# Mutating a Nanobody Against a Stress Responsive Alpha-Beta Barrel Protein

The target was a stress responsive alpha-beta barrel domain-containing protein from Bacillota.

Target sequence: MIRHIVMWNHKDDFNHEEKVINAQKVKNELESLPQMIDGIISLNVIINPLSTSNREIILNSLFESEDHLQQYQVHPEHVRVSQFVGSVVKDRVCIDFEVDE

Starting nanobody, numbered sequentially along the chain: QVQLQESGGGLVQAGGSLRLSCAASGYSFEKLDNAWYRQAPGKEREFVAAITNSDTALYADSVKGRFTISRDNAKNTVYLQMNSLKPEDTAVYYCAAVLGTRRDLDVYWGQGTQVTVSS

Predicted structure:
Amino acid sequence: MIRHIVMWNHKDDFNHEEKVINAQKVKNELESLPQMIDGIISLNVIINPLSTSNREIILNSLFESEDHLQQYQVHPEHVRVSQFVGSVVKDRVCIDFEVDE
Amino acid sequence: QVQLQESGGGLVQAGGSLRLSCAASGYSFEKLDNAWYRQAPGKEREFVAAITNSDTALYADSVKGRFTISRDNAKNTVYLQMNSLKPEDTAVYYCAAVLGTRRDLDVYWGQGTQVTVSS
Repeated sequence: MIRHIVMWNHKDDFNHEEKVINAQKVKNELESLPQMIDGIISLNVIINPLSTSNREIILNSLFESEDHLQQYQVHPEHVRVSQFVGSVVKDRVCIDFEVDE
Repeated sequence: QVQLQESGGGLVQAGGSLRLSCAASGYSFEKLDNAWYRQAPGKEREFVAAITNSDTALYADSVKGRFTISRDNAKNTVYLQMNSLKPEDTAVYYCAAVLGTRRDLDVYWGQGTQVTVSS
């Protein structure tokens, strides 16, 4: 199985209330993808991390295989969602690694 | 910067075939995932097919069994073989490349090629 972890900060262009709305939409859109895309074992978005964090929005996802992660990246529903996410976030970091059950 | 150029569109009778090509440049082709989208007049752009850099293909339900996406790394080219064409397949066909970068997931688009299927 593949763990796919992505983290972002909010873009600076938004006030506090806009950031709350943006973060909720990021969470809702990304968490809708397991219903549409095969091979997602779990997908969770954290929008209120603890104050010790140096990132503000976290995707924690698990995929059946590396091939399913690749299919996810190119899937039209993921492409649609990633365009919105990219419009409201910055400072993307991403770590992908193999996990055993 | 990824650059994409489509070719192979044209006029064809219903039941006929066309092969679209998309030449990619400006990045390591073997690292790209590729897709075809289409847009008919007055409609939103819709997904047709995608292929990963490991040759796994995805298809829209409307084209399964009729269209085949493929890639040739030696030519830096993605193909869409379209068989059993219907008037409903009439659209501008766009090649897309998907590239995960350190900063963003980027989607790059070609200029499009017209496919017209006459009844």

All structures and binding outcomes described here were estimated by computation, and none was measured.

## Design 1: L105F

With L105F in CDR3, the nanobody was predicted to bind far better. Leu105 had rested against the target's His78 and Ser82; phenylalanine kept both and also reached Gln73. The broader ring probably covered this helical surface more fully, outweighing some packing lost in CDR2. The mutation was kept.

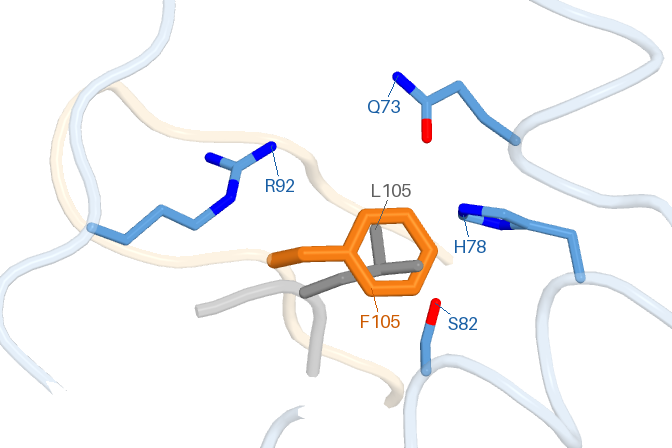
L105F is shown with the old side chain gray, the new one orange, and target residues Gln73, His78, Ser82 and Arg92 blue. Only one of the repeated predictions is pictured each time, with dashes for its possible hydrogen bonds; the text counts only contacts that most of the models share.

## Design 2: N34Q, T52Q, L58S, F105L

N34Q, T52Q, L58S and F105L: predicted binding deteriorated sharply versus the best design so far. Three of the replaced residues had packed against the target, including Thr52 against its Gln70 and Gln71. The variant could not be placed reliably, leaving the cause unresolved.

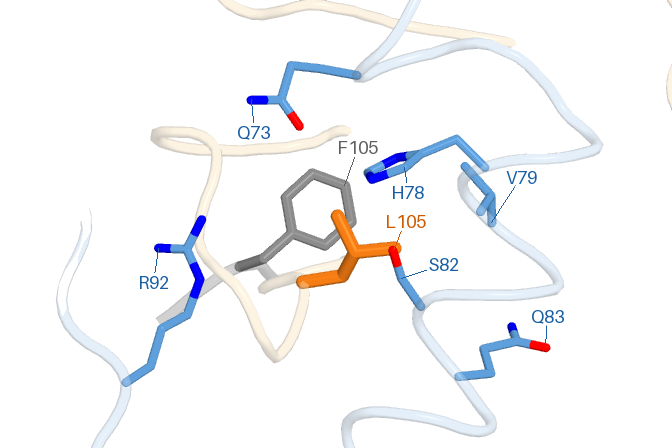
F105L is overlaid on the earlier pose, near target residues Gln73, His78 and Ser82.

## Design 3: D33G, T52L, R102N, R103K

The variant carrying D33G, T52L, R102N and R103K was predicted to bind much more weakly than design 1. Leu52 reached the target's Val74, but Gly33 gave up most of its contact there, and the binder's Asn53 and Ser54 lost hydrogen bonds to target Gln70. Positions 102 and 103 remained marginal contacts, suggesting that the damage lay in CDR1 and CDR2.

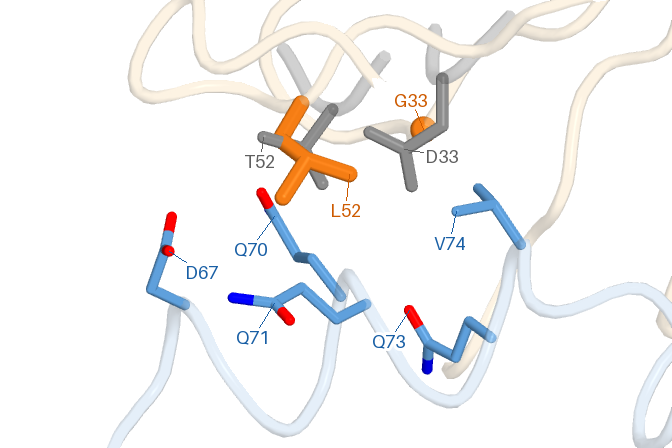
T52L and D33G are shown with target residues Gln70, Gln71 and Val74.

## Design 4: T52S

Set against design 1, the T52S variant was far inferior in predicted binding. Serine lacks threonine's methyl group, which may have helped seat CDR2 against the target's Gln70 and Gln71 in this pose. No trustworthy complex emerged to confirm that.

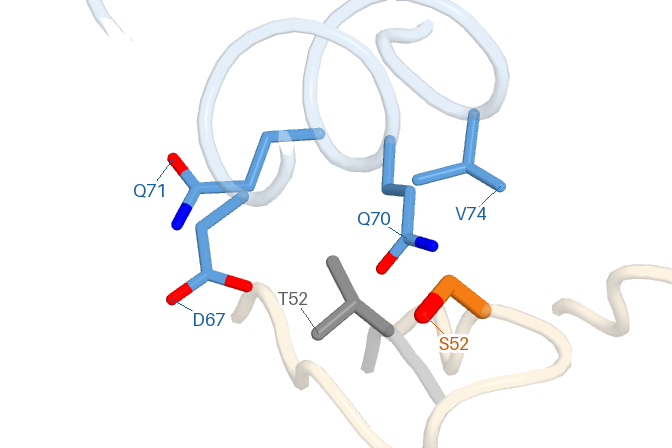
T52S is shown with target residues Asp67, Gln70, Gln71 and Val74.

## Design 5: G100Q, R102P

When G100Q and R102P were made, the nanobody was expected to bind better than design 1. Gln100 packed against the target's Gln73, where glycine had made no lasting contact. Pro102 replaced arginine's glancing contacts with a main-chain hydrogen bond to the backbone of target Cys94. Either mutation might also have stiffened CDR3, and both were carried forward.

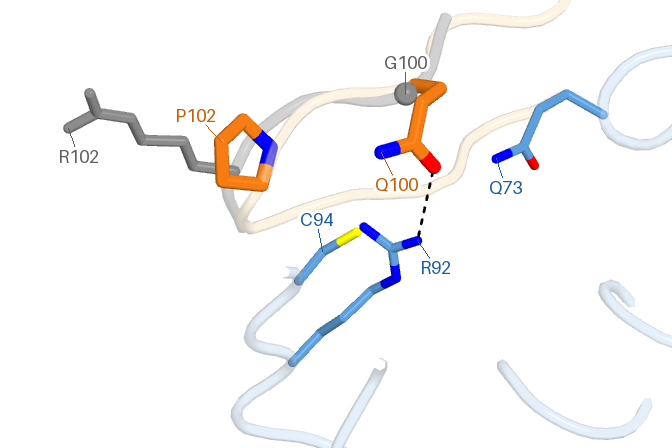
R102P and G100Q are shown with target residues Gln73, Arg92 and Cys94.

## Design 6: F105L

F105L: computed binding declined relative to design 5. Leucine only grazed the target's Gln73, His78 and Ser82, and CDR3 lost backbone hydrogen bonds to target Cys94 and Arg92. The ring apparently helped position the surrounding loop.

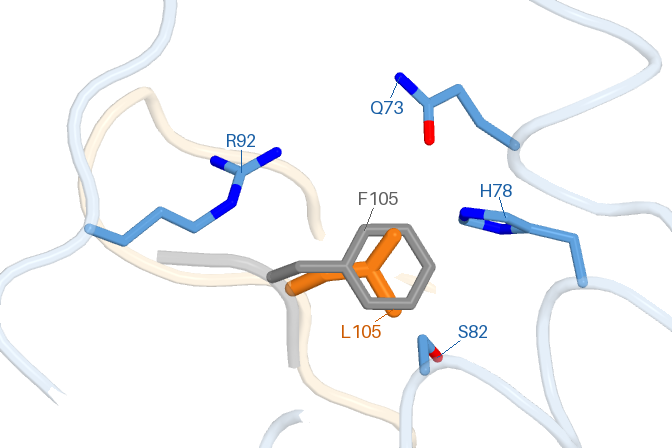
F105L is shown with target residues Gln73, His78, Ser82 and Arg92.

## Design 7: V98L

Compared with design 5, the V98L variant was predicted to bind more tightly. Valine had packed against the target's Val74, while the longer leucine also reached Val79, plausibly burying more hydrophobic surface. The pose shifted, and the binder's Thr52 took over from Asn53 and Ser54 in hydrogen bonding to target Gln70. This became the best design so far.

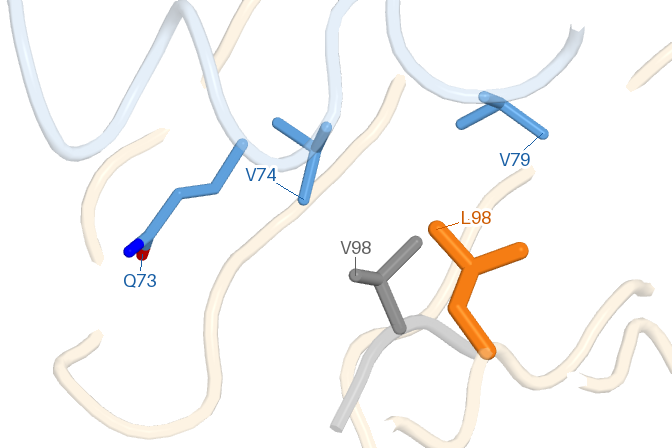
V98L is shown with target residues Gln73, Val74 and Val79.

## Design 8: T52S

T52S was now set against design 7, and predicted binding was about the same. Serine's hydroxyl preserved the hydrogen bond to the target's Gln70, although some packing against its Val74 and Gln71 disappeared. The contrast with design 4 suggested that the methyl group mattered less in the new pose. Design 7 was retained.

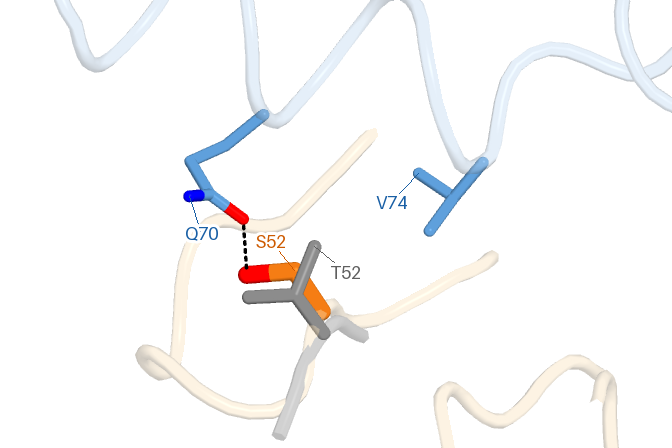
T52S is shown with target residues Gln70 and Val74.

## Design 9: L98Y, F105L

With L98Y and F105L, the nanobody was modelled to bind far worse than design 7. Tyr98 still met the target's Val74 and Val79, but Leu105 lacked phenylalanine's contact with target Gln83, and the binder's Asp104 lost its salt bridge to target Lys11. A ring at 98 evidently did not make up for removing one at 105.

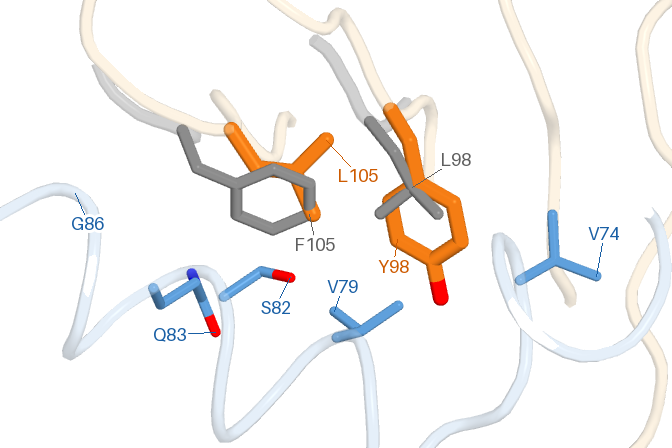
F105L and L98Y are shown with target residues Val74, Val79, Ser82 and Gln83.

## Design 10: D33T, T52R, R103Q, D104F

D33T, T52R, R103Q and D104F: predicted binding fell below that of design 7. Gln103 gained hydrogen bonds to the target's Asp91. However, Thr33 left target Val74, Arg52 lost the hydrogen bond to target Gln70, and Phe104 could not form the salt bridge. Together, the losses seemingly outweighed the gains.

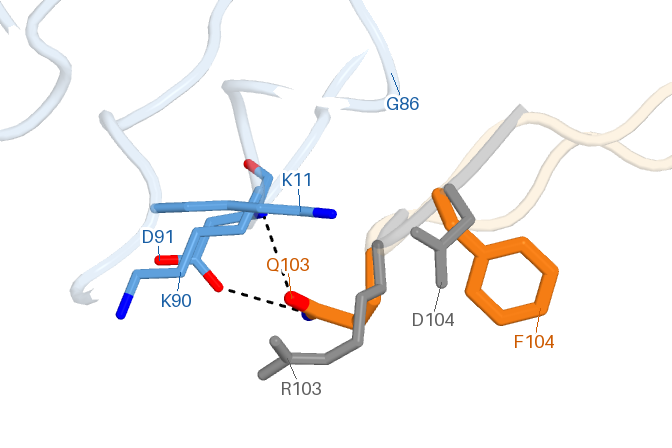
R103Q and D104F are shown with target residues Lys11, Gly86, Lys90 and Asp91.

## Design 11: Q100D, P102Q

The variant with Q100D and P102Q was predicted to bind more weakly than design 7. Asp100 added a salt bridge to the target's Arg92, and Gln102 kept proline's backbone hydrogen bonds to target Asp91 and Arg92. The contacts did not explain the decline, though losing proline's rigidity may have contributed.

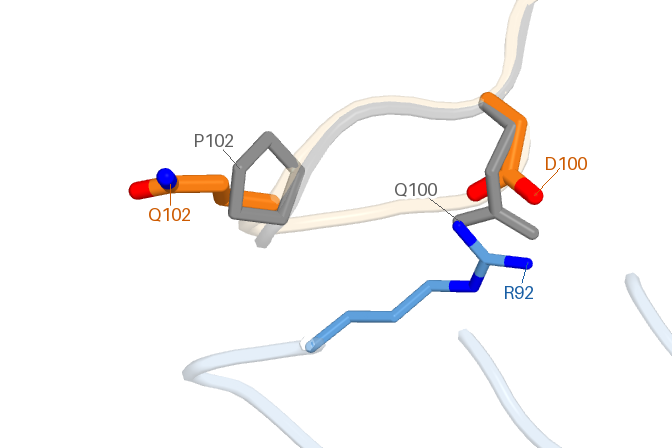
P102Q and Q100D are shown with target residue Arg92.

## Design 12: T52R, S54I, R103N, D104A

Against design 7, the combination of T52R, S54I, R103N and D104A was far inferior in computed binding. Arg52 bonded to the target's Gln73 instead of Gln70, Ile54 found no stable partner, and Ala104 forfeited the salt bridge. Asn103 met target Lys90, but the binder's Asp33 and Ala50 left target Val74. No single mutation could be blamed.

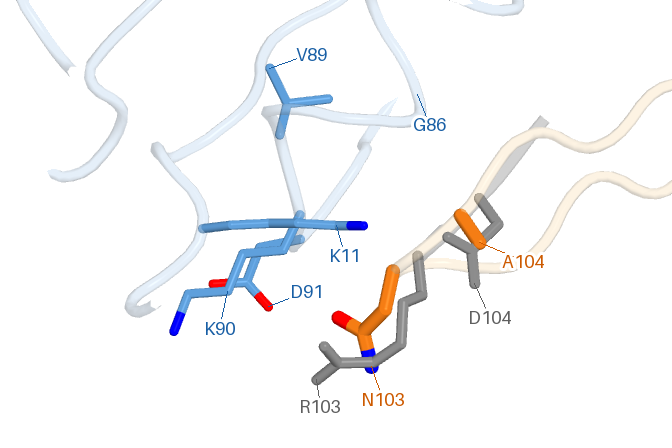
R103N and D104A are shown with target residues Lys11, Gly86 and Lys90.

## Design 13: T56H, P102Y

Once T56H and P102Y were made, the nanobody was expected to bind worse than design 7. His56 gained a hydrogen bond to the target's Asp67 and Tyr102 packed against its Arg92, while the binder's Leu58 left target Gln71. Extra bulk at 56 or a looser CDR3 may have offset the new contacts.

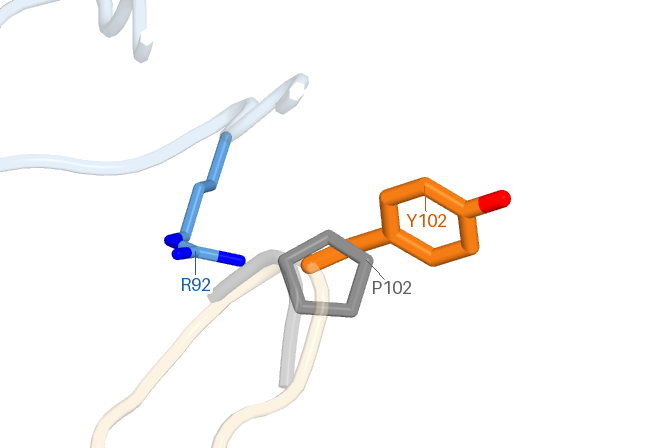
P102Y is shown with target residue Arg92.

## Design 14: T56R

T56R: predicted binding dropped steeply from design 7. Arginine exchanged packing against the target's Gln70 for a salt bridge with its Asp67. Meanwhile, the binder's Thr52 and Ala57 lost hydrogen bonds to target Gln70 and Gln71, respectively. Accommodating the long side chain probably unseated its neighbours.

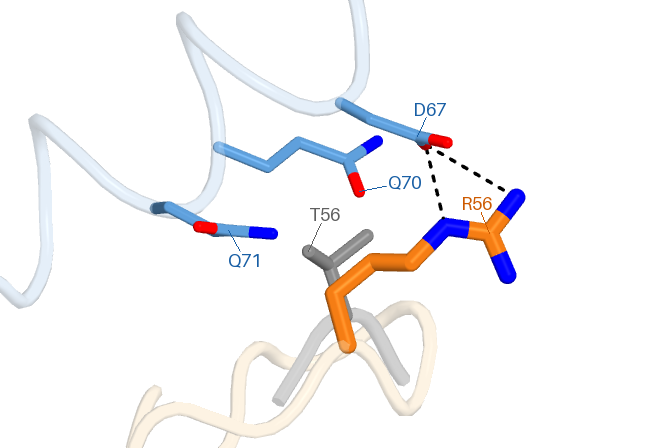
T56R is shown with target residues Asp67, Gln70 and Gln71.

## Design 15: I51Y

Relative to design 7, the I51Y variant was modelled to bind much more weakly. Ile51 had only brushed the target's Val74, and tyrosine made no persistent contact. Yet the pose shifted, separating the binder's Thr52 from target Gln70. Isoleucine may therefore have supported CDR2 from within.

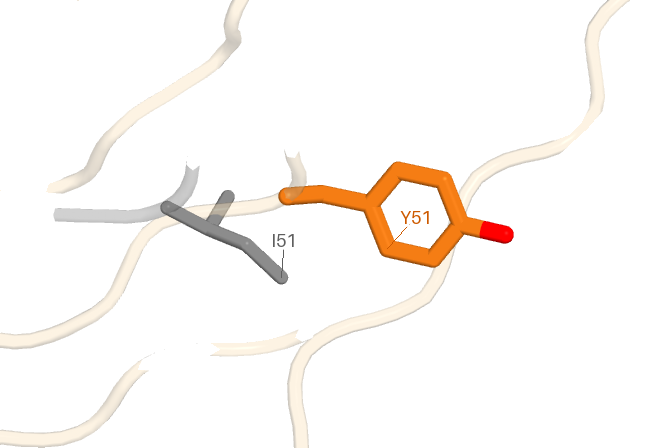
I51Y is shown with no target residue close enough to draw.

## Design 16: A57G, F105Y

The variant with A57G and F105Y was set against design 7, and its predicted binding was inferior. Gly57 lost alanine's backbone hydrogen bond to the target's Gln71. Tyr105 kept target Ser82 but traded Val79 and Gln83 for Gln73, and other CDR3 contacts rearranged. Glycine's flexibility, tyrosine's hydroxyl or both could have been responsible.

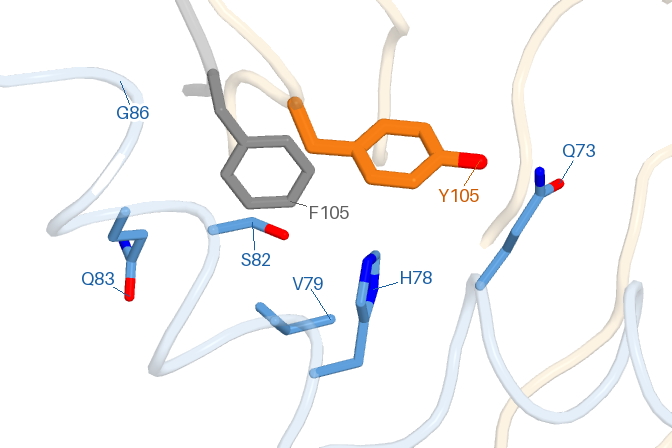
F105Y is shown with target residues Gln73, Val79, Ser82 and Gln83.

## Design 17: T52S, S54L, T56V, D104R

With T52S, S54L, T56V and D104R, the nanobody was predicted to bind better than design 7. Ser52 held the hydrogen bond to the target's Gln70, and Leu54 packed against that residue, which Ser54 had scarcely reached. Val56 extended threonine's packing to target Asp67 and Gln71. Nonpolar contact along these polar side chains may have compensated for the salt bridge lost at 104. All four mutations were kept.

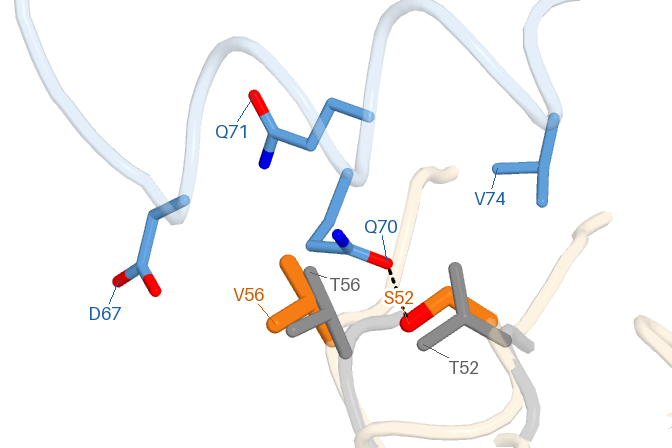
T56V and T52S are shown with target residues Asp67, Gln70, Gln71 and Val74.

## What the target wanted from a binder

Design 17 was the best overall, with far better predicted binding than the starting nanobody.

Final sequence: QVQLQESGGGLVQAGGSLRLSCAASGYSFEKLDNAWYRQAPGKEREFVAAISNLDVALYADSVKGRFTISRDNAKNTVYLQMNSLKPEDTAVYYCAALLQTPRRFDVYWGQGTQVTVSS

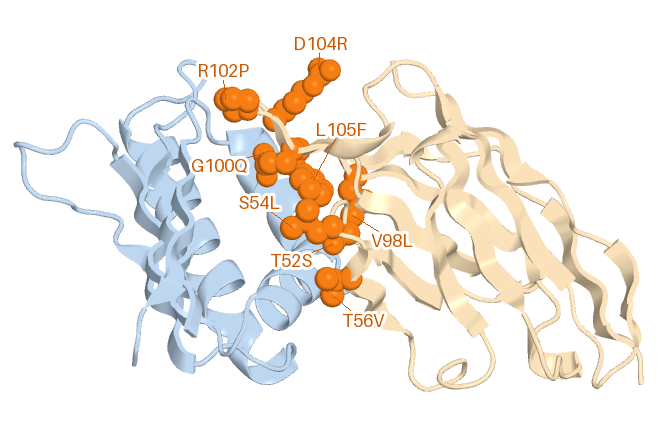
The final complex is shown with the target pale blue, the binder pale orange, and side chains that differ from the start as orange spheres.

In CDR3, the predictions favored hydrophobic side chains against the target's helices: Phe105 on its Val79, Ser82 and Gln83, and Leu98 on its Val74 and Val79. Each helped as a single mutation. Gln100 and Pro102, favored as a pair, engaged the target's loop around Arg92.

In CDR2, they favored a small hydroxyl-bearing residue at 52 to bond with target Gln70, and Ala57 and Leu58 against target Gln71. Aliphatic residues at 54 and 56 were supported only as part of a group. The binder's Asp33 and Ala50 also covered target Val74, while Phe47 met target Pro76.

The predictions argued against Leu105, Arg56 and Tyr51 in the binder and, less directly, against enlarging residue 52 or replacing Pro102. Salt bridges were a poor guide, since two designs that added one fell behind and the best design gave one up.